# Substitutions in an antibody Fv against a ChrR-like cupin

The starting design was an antibody Fv modelled across two loop regions of its target, a ChrR-like cupin domain-containing protein from Bacillales.

Target sequence: MKQQHFISKIGDRQWKKGVFHNSEYQPLWKERTEKSRTEAFIVKLNPGGFIPVHNHPGREYAYVLEGRMLAGGEPMEQGDFLTAGPGELHDIRTDTGVIFFIVIEEPIEIVEDSDD

Starting design: VH: EVQLVQSGAEVKKPGSSVKVSCKASGYTSGLGIISWVRQAPGQGLEWMGVIFALRGNTNYAQKFQGRVTITADESTSTAYMELSSLRSEDTAVYYCARLYPSFPMWIEYWGQGTLVTVSS VL: NFMLTQPHSVSESPGKTVTISCTRSSGSDRLAHIQWYQQRPGSAPTTVIYEDDERPSGVPDRFSGSIDSSSNSASLTISGLKTEDEADYYCQSRDTSLRDLVFGGGTKLTVL

Co-folded model of the target and the binder:
Amino acid sequence: MKQQHFISKIGDRQWKKGVFHNSEYQPLWKERTEKSRTEAFIVKLNPGGFIPVHNHPGREYAYVLEGRMLAGGEPMEQGDFLTAGPGELHDIRTDTGVIFFIVIEEPIEIVEDSDD
Amino acid sequence: EVQLVQSGAEVKKPGSSVKVSCKASGYTSGLGIISWVRQAPGQGLEWMGVIFALRGNTNYAQKFQGRVTITADESTSTAYMELSSLRSEDTAVYYCARLYPSFPMWIEYWGQGTLVTVSS
Amino acid sequence: NFMLTQPHSVSESPGKTVTISCTRSSGSDRLAHIQWYQQRPGSAPTTVIYEDDERPSGVPDRFSGSIDSSSNSASLTISGLKTEDEADYYCQSRDTSLRDLVFGGGTKLTVL
Repeated sequence: MKQQHFISKIGDRQWKKGVFHNSEYQPLWKERTEKSRTEAFIVKLNPGGFIPVHNHPGREYAYVLEGRMLAGGEPMEQGDFLTAGPGELHDIRTDTGVIFFIVIEEPIEIVEDSDD
Repeated sequence: EVQLVQSGAEVKKPGSSVKVSCKASGYTSGLGIISWVRQAPGQGLEWMGVIFALRGNTNYAQKFQGRVTITADESTSTAYMELSSLRSEDTAVYYCARLYPSFPMWIEYWGQGTLVTVSS
Repeated sequence: NFMLTQPHSVSESPGKTVTISCTRSSGSDRLAHIQWYQQRPGSAPTTVIYEDDERPSGVPDRFSGSIDSSSNSASLTISGLKTEDEADYYCQSRDTSLRDLVFGGGTKLTVL
């Protein structure tokens, strides 16, 4: 009978190496029900970091906490918000580094190899 | 429920080619990222290559470069692996595997495997 | 490219704990993104650990993973061993590239 909210404390988290170029992440929450695959993360892209072109089978919600990035070539800075859904492809790039909060309702669908 | 169902076992002669299919069902999204892995009798798992099905781009292990072709048909939710110039050492079980692409990335689903026997 | 080295075999008694190691050969990068697969005889592999220490849904919590960057190695730990845990276990890694999957040679676990 676990019917409580969840709190992830910053002191309990460590950066994990991400699969994307110059990426690190902190898992915040992973839904474990049959009806939902929702996950939440803090993501850091170090300078030159890059997430390749991808599709969003479930909707994603991203909020820039620090720094700046280009989403599909469009600039985002601290305080900016992004949402993307099915058919709305983009890449993410940063020259100088960015940290953002993200929720994804489904795993992304990667279009191309990150080593391109 | 997502399943990867592969084509049936094949017996091939040296020098010929084999094409193994891998049909995904139970997902509403596309094929995603499909990797191919083989296992010779009594041996370990060996990665062959990957396809990013949305645009069809591929990467192959050096060992198989020039002999392997991985393709995908999104209209039938089916990926294919073709291995040419078969030799007896290509006798193996061939698996397809679907990757879970997020900041973590891992094989979420494995096909049941397809035995390919290369003999004269 | 790099190689992943596992012991050829390990054995332990039911109810006990076993640890299977996976060591990356030399290289400029540290070990990361470790998956562990269980393969019972005659069956396809199944994922028991992904991303160093995460469990897919349905995998019992007696399976755990860890990574030691200082020794460039990863470990799969199985506590409360059961006879059905007898299987081959493979580690698998990649660097920051999405291109290559690198498998360890496999470890045969015998439960005596």

Numbering runs sequentially along each chain and follows no antibody scheme. Heavy-chain Ile33, Phe52, Leu54, Asn57, Tyr100 and Met105 lay along the target's C-terminal stretch, from Pro107 to Asp113, and light-chain Arg99 paired with target Asp115. Light-chain CDR-L1 covered the target loop from Lys17 to Val19, while heavy-chain Phe103 rested against target Phe20.

All structures were computed rather than measured, as was every verdict on whether a substitution strengthened, weakened or maintained binding. Each step was compared with the parent, the best design up to that point.

## Step 1: Heavy-chain Pro104Asn

Heavy-chain Pro104Asn left predicted binding about the same, and the parent was kept. The proline only grazed target Val19, and the asparagine did little more, brushing Val19 and Tyr25. In this pose the position apparently had little to lose.

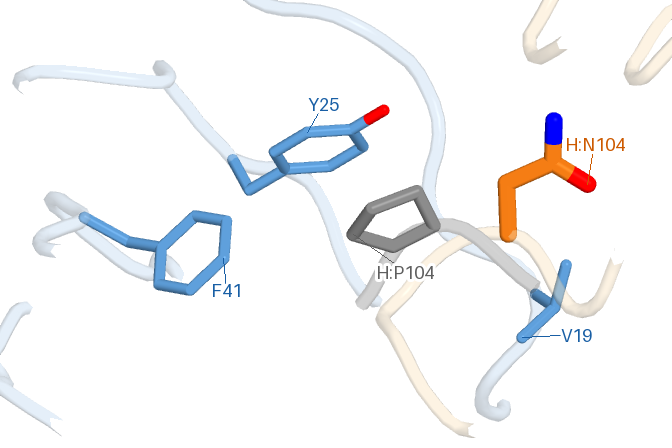
Heavy-chain Pro104Asn, with the old side chain in gray, the new one in orange and target Val19, Tyr25 and Phe41 in blue. Each close-up shows one of several predicted models, with close polar atoms joined by dashes; the discussion ignores those that don't recur across predictions.

## Step 2: Heavy-chain Pro101Tyr and light-chain Arg94Tyr

Heavy-chain Pro101Tyr with light-chain Arg94Tyr gave a large predicted gain, and both were carried forward. The proline had skimmed target Ile108 to Ile110. Its replacement packed against target Val19, Phe20 and Ile110, bridging the two loop regions, and formed a main-chain hydrogen bond with Ile108. Tyrosine offers both a broad ring and the backbone NH that proline lacks.

Neither residue at light-chain 94 made a lasting target contact, so the heavy-chain change was the likelier cause, although the two were not separated.

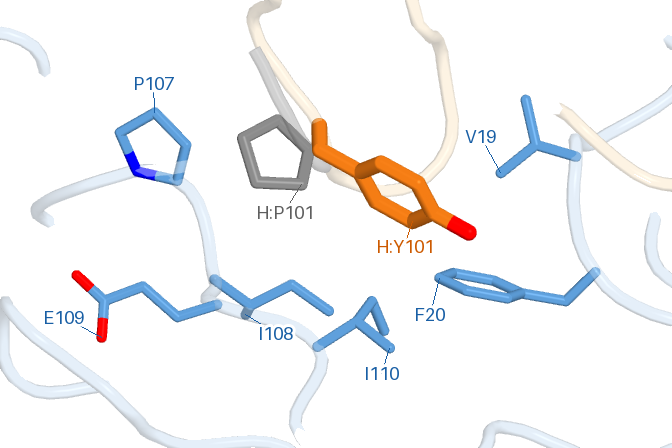
Heavy-chain Pro101Tyr beside target Val19, Phe20 and Pro107 to Ile110.

## Step 3: Light-chain His33Ile

Light-chain His33Ile brought a predicted gain and joined the parent. The histidine had lain against target Lys17, Gly18 and Val19, whereas the isoleucine met Lys16 and Tyr25. Light-chain Arg30 gained a salt bridge to target Glu24, and light-chain Glu51 bonded to target Tyr25 and Lys30, though other polar contacts to Lys16 and Lys30 lapsed. The benefit may have come from this resettling of the light chain as much as from nonpolar packing.

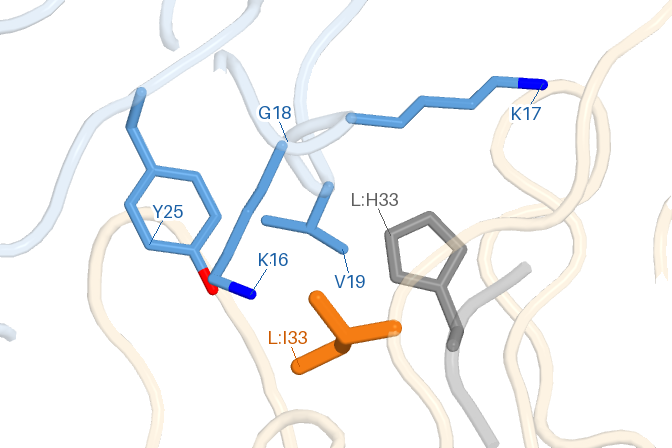
Light-chain His33Ile with target Lys16 to Val19 and Tyr25.

## Step 4: Heavy-chain Arg55Ala and light-chain Leu31Ile

Combining heavy-chain Arg55Ala with light-chain Leu31Ile made no appreciable difference to the prediction, and neither was retained. Alanine still reached target Val111, suggesting that the long arginine side chain was dispensable. Light-chain 31 gave up only a glancing contact with target Lys17.

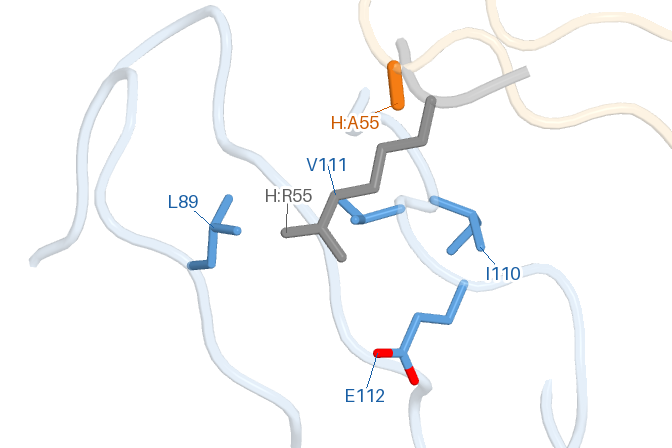
Heavy-chain Arg55Ala near target Leu89 and Ile110 to Glu112.

## Step 5: Heavy-chain Pro104Asn

Heavy-chain Pro104Asn, made on the current parent, produced a predicted loss and was dropped. By now the proline sat against target Tyr25 and Phe41, and asparagine kept only Tyr25. The salt bridge from light-chain Glu51 to target Lys30 also went. The substitution that was neutral in step 1 probably cost more here because the proline had acquired aromatic partners.

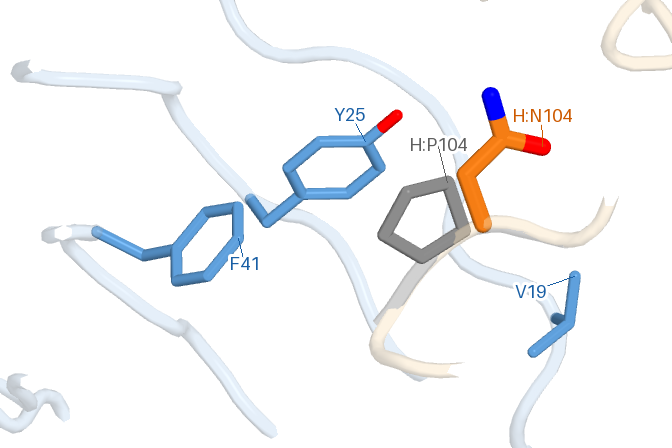
Heavy-chain Pro104Asn facing target Val19, Tyr25 and Phe41.

## Step 6: Heavy-chain Ser102Leu and Phe103Tyr, light-chain Arg30Asp

Heavy-chain Ser102Leu and Phe103Tyr, together with light-chain Arg30Asp, caused a large predicted loss and were discarded. The variant could not be placed reliably on the target, leaving only the old contacts to interpret.

Heavy-chain Phe103 had occupied a hydrophobic pocket formed by target Phe20, Tyr25, Phe41, Val43 and Ile102. A hydroxyl might be hard to bury there, and a neighbouring leucine might crowd the site. The aspartate also removed the positive partner of target Glu24. No single substitution could be blamed.

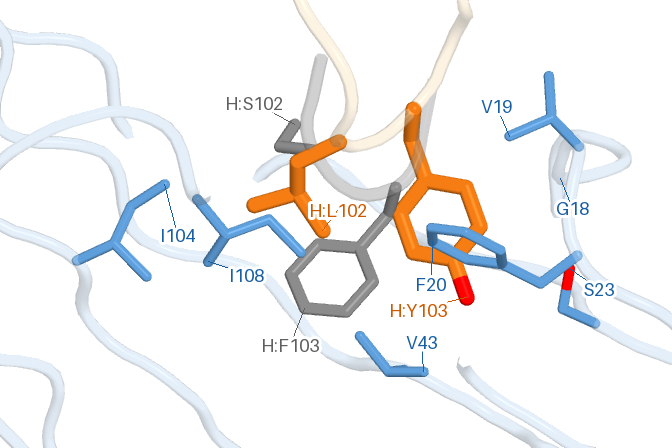
Heavy-chain Ser102Leu and Phe103Tyr with target residues including Val19, Phe20, Val43, Ile104 and Ile108.

## Step 7: Heavy-chain Ser102Thr and Pro104Asn, light-chain Ile33Pro

Heavy-chain Ser102Thr and Pro104Asn, together with light-chain Ile33Pro, yielded a predicted gain, and all three entered the parent. Where serine had made only marginal contact, threonine packed against target Phe41 and Ile104, plausibly through its extra methyl group. The light-chain proline preserved the contacts with target Lys16 and Tyr25, and heavy-chain Ile33 settled onto target Glu109 and Ile110.

The asparagine again gave up aromatic packing. Given steps 1 and 5, it was probably a passenger whose cost the other changes outweighed.

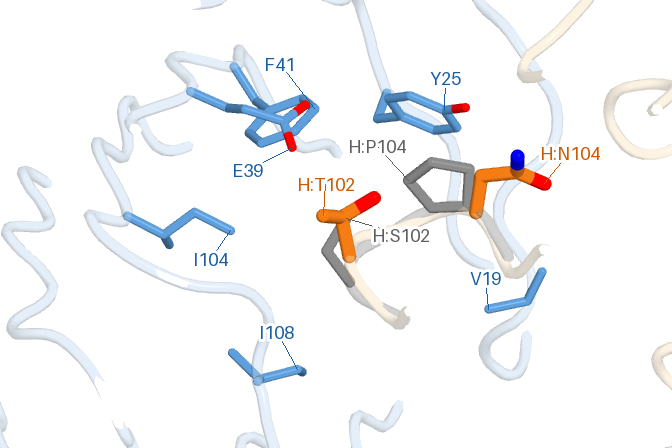
Heavy-chain Ser102Thr and Pro104Asn near target Val19, Tyr25, Phe41 and Ile104.

## Step 8: Heavy-chain Asn104Leu, light-chain Glu51Gln and Asp52Tyr

With heavy-chain Asn104Leu and light-chain Glu51Gln and Asp52Tyr came a large predicted loss, so the parent stood. Light-chain Glu51 and Asp52 had formed salt bridges with target Lys30 and Lys16, respectively, and both vanished. The glutamine still hydrogen-bonded to target Tyr25, and the leucine packed against that ring. Removing the acids opposite a basic patch seemed the likeliest explanation.

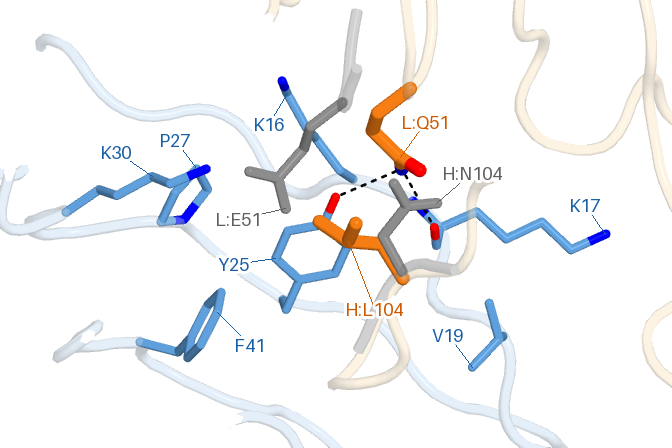
Light-chain Glu51Gln and heavy-chain Asn104Leu with target Lys16, Lys17, Tyr25, Lys30 and Phe41.

## Step 9: Heavy-chain Thr102Ser, light-chain Ala32Ile and Tyr94Arg

Heavy-chain Thr102Ser plus light-chain Ala32Ile and Tyr94Arg led to a large predicted loss, and none was kept. Serine surrendered the snug fit against target Phe41 and Ile104, and heavy-chain Ile33 and Phe52 came away from target Ile110. On the light chain, the new isoleucine packed against target Lys17 and the arginine bonded to the backbone of Lys17 and Gly18, evidently without compensating. This supported a role for the threonine methyl but did not isolate it.

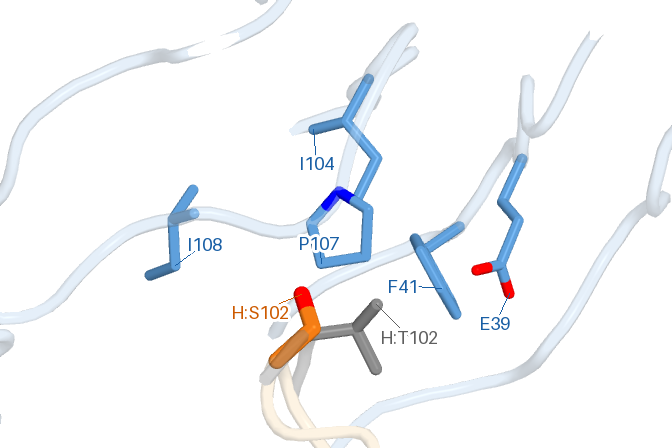
Heavy-chain Thr102Ser among target Glu39, Phe41, Ile104, Pro107 and Ile108.

## Step 10: Heavy-chain Leu54Asp, light-chain Pro33Ile and Asp52Arg

For heavy-chain Leu54Asp with light-chain Pro33Ile and Asp52Arg, the predicted loss was large, and the variant was set aside. The arginine put a positive charge beside target Lys16, which paired instead with light-chain Asp53. The isoleucine met target Val19 rather than Lys16 and Tyr25, and light-chain Arg30 lost its bonds to target Trp15, Lys17 and Glu24. Heavy-chain 54, now acidic, no longer contacted target Glu109.

Since isoleucine had served well at light-chain 33 earlier, the charge changes were the stronger suspects.

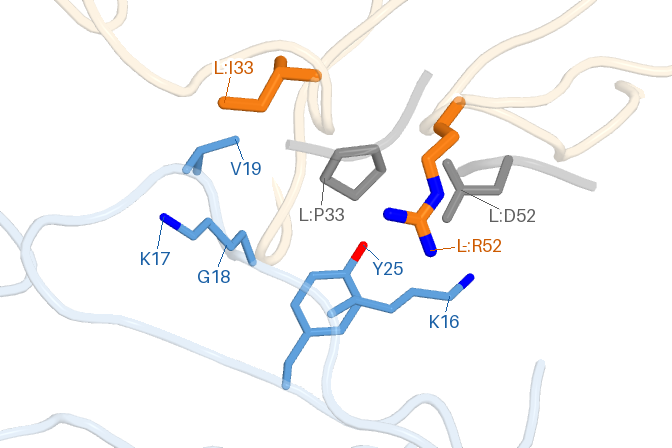
Light-chain Pro33Ile and Asp52Arg beside target Lys16 to Val19 and Tyr25.

## Step 11: Heavy-chain Phe52Tyr and light-chain Arg30Glu

Heavy-chain Phe52Tyr and light-chain Arg30Glu were together predicted to be neutral and were not adopted. The tyrosine ring stayed on target Ile110. The glutamate lost the links to target Trp15 and Glu24 but kept the packing and backbone hydrogen bond with Lys17. Unless the two changes offset each other, the Glu24 salt bridge was not essential.

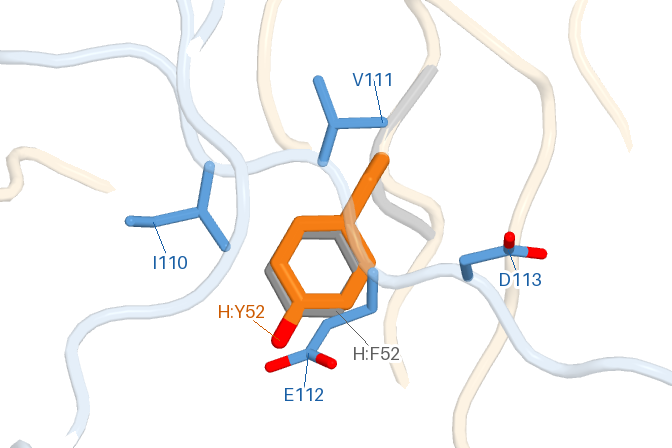
Heavy-chain Phe52Tyr alongside target Ile110 to Asp113.

## Step 12: Heavy-chain Tyr101Asp and Phe103Pro

Heavy-chain Tyr101Asp and Phe103Pro resulted in a large predicted loss, leaving the parent in place. Aspartate lost both the close packing across target Val19, Phe20 and Ile110 and the main-chain bond to Ile108. Proline retained the backbone bond to target Val19 and contact with Tyr25 and Phe41, but fell short of Phe20, Val43 and Ile102. Stripping both rings from this hydrophobic surface most likely explained the result.

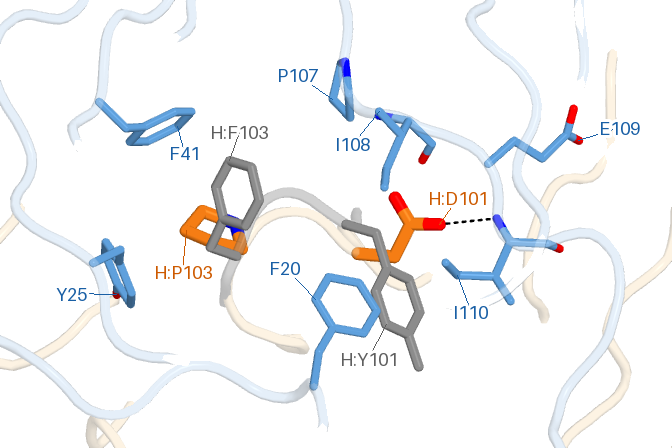
Heavy-chain Tyr101Asp and Phe103Pro with target Phe20, Tyr25, Phe41 and Pro107 to Ile110.

## Step 13: Heavy-chain Ile33Glu

After heavy-chain Ile33Glu, predicted binding was essentially unchanged, and the isoleucine stayed. Glutamate still lay against target Glu109 and Ile110 and added a hydrogen bond to the Ile110 backbone. That bond may simply have balanced the cost of placing a charge beside an acidic stretch.

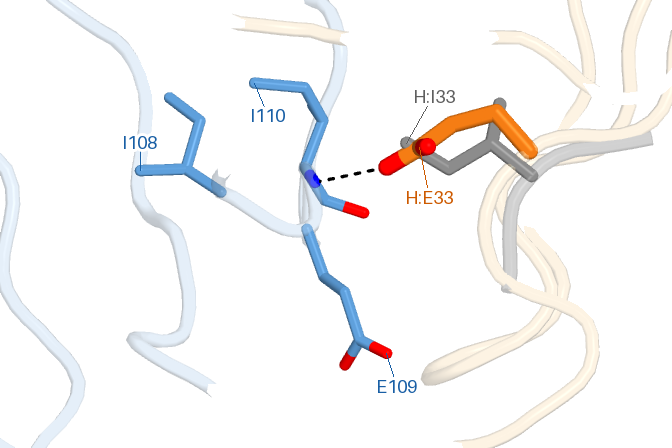
Heavy-chain Ile33Glu next to target Ile108, Glu109 and Ile110.

## Step 14: Heavy-chain Ile33Val and Arg55Leu, light-chain Thr96Leu

Heavy-chain Ile33Val and Arg55Leu with light-chain Thr96Leu showed a predicted loss and went no further. The shorter valine held target Ile110 but not Glu109, while both leucines kept their predecessors' partners: target Val111 for the heavy chain, Lys17 and Val19 for the light. Heavy-chain Asn57 lost its hydrogen bond to the target Val111 backbone. These modest shifts did not clearly explain the outcome.

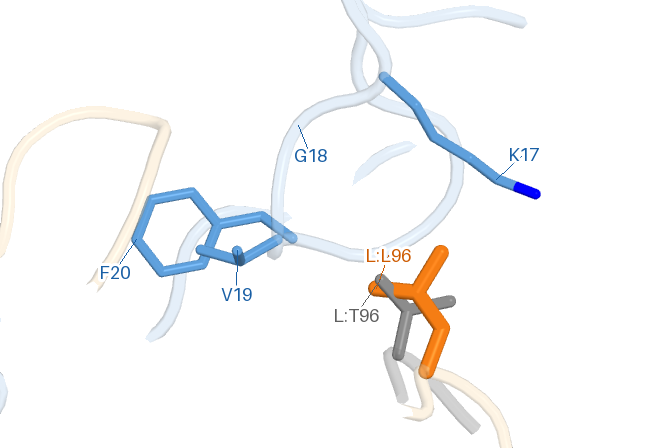
Light-chain Thr96Leu beside target Lys17 to Phe20.

## Step 15: Heavy-chain Tyr100Ser, light-chain Arg30Asn and Thr96Phe

Heavy-chain Tyr100Ser with light-chain Arg30Asn and Thr96Phe incurred a large predicted loss and was rejected. The tyrosine had packed against target Arg37 and Pro107 and hydrogen-bonded to Glu39, a span too long for serine. Heavy-chain Thr102 also slipped off target Phe41. On the light chain, the asparagine made no stable contact, and the phenylalanine kept target Val19 but not Lys17. Either region, or both, could have been responsible.

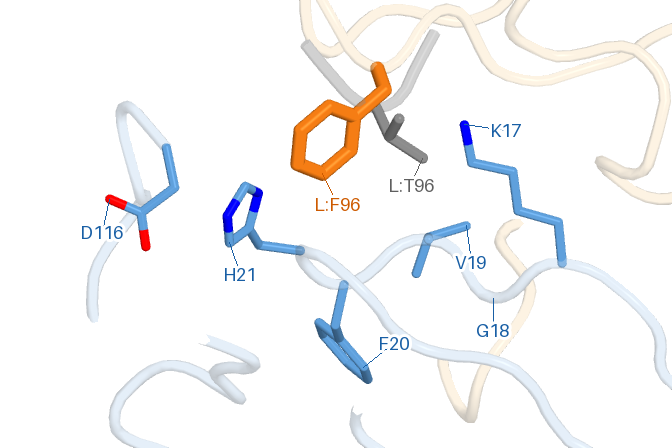
Light-chain Thr96Phe near target Lys17 to His21 and Asp116.

## The resulting design

The best of the series was the step 7 variant: VH: EVQLVQSGAEVKKPGSSVKVSCKASGYTSGLGIISWVRQAPGQGLEWMGVIFALRGNTNYAQKFQGRVTITADESTSTAYMELSSLRSEDTAVYYCARLYYTFNMWIEYWGQGTLVTVSS VL: NFMLTQPHSVSESPGKTVTISCTRSSGSDRLAPIQWYQQRPGSAPTTVIYEDDERPSGVPDRFSGSIDSSSNSASLTISGLKTEDEADYYCQSYDTSLRDLVFGGGTKLTVL

It differed from the start by heavy-chain Pro101Tyr, Ser102Thr and Pro104Asn and light-chain His33Pro and Arg94Tyr. Together these amounted to a large predicted gain, with a confidently modelled interface.

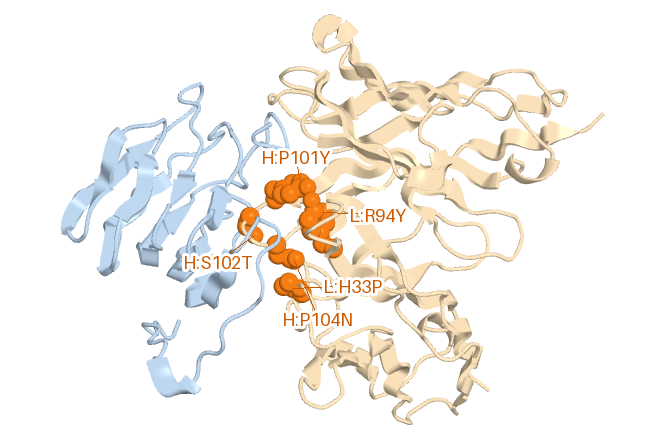
The whole final complex, with the target in pale blue, the Fv in pale orange and side chains that differ from the start as orange spheres.

## What this target wants from a binder

The predictions favored a heavy-chain CDR-H3 that filled the target's hydrophobic surface and bonded to the backbone on either side. That meant an aromatic ring at 101 spanning target Val19, Phe20 and Ile110, a small branched threonine at 102 against target Phe41 and Ile104, and phenylalanine at 103 in the pocket by target Val43 and Ile102. Heavy-chain Tyr100 covered the polar rim at target Arg37 and Glu39.

On the light chain, they favored acids at 51 and 52 facing target Lys30 and Lys16, a nonpolar residue at 33 against target Tyr25, and a residue at 30 that stayed on target Lys17. Heavy-chain 33, 52 and 55 tolerated some change, while the effect of heavy-chain 104 depended on its surroundings.

The predictions disfavored variants that shrank the CDR-H3 aromatics, enlarged heavy-chain 102 and 103 together, or neutralized or reversed the CDR-L2 acids. Those warnings came from combined substitutions, so they apply more firmly to each patch than to any one residue.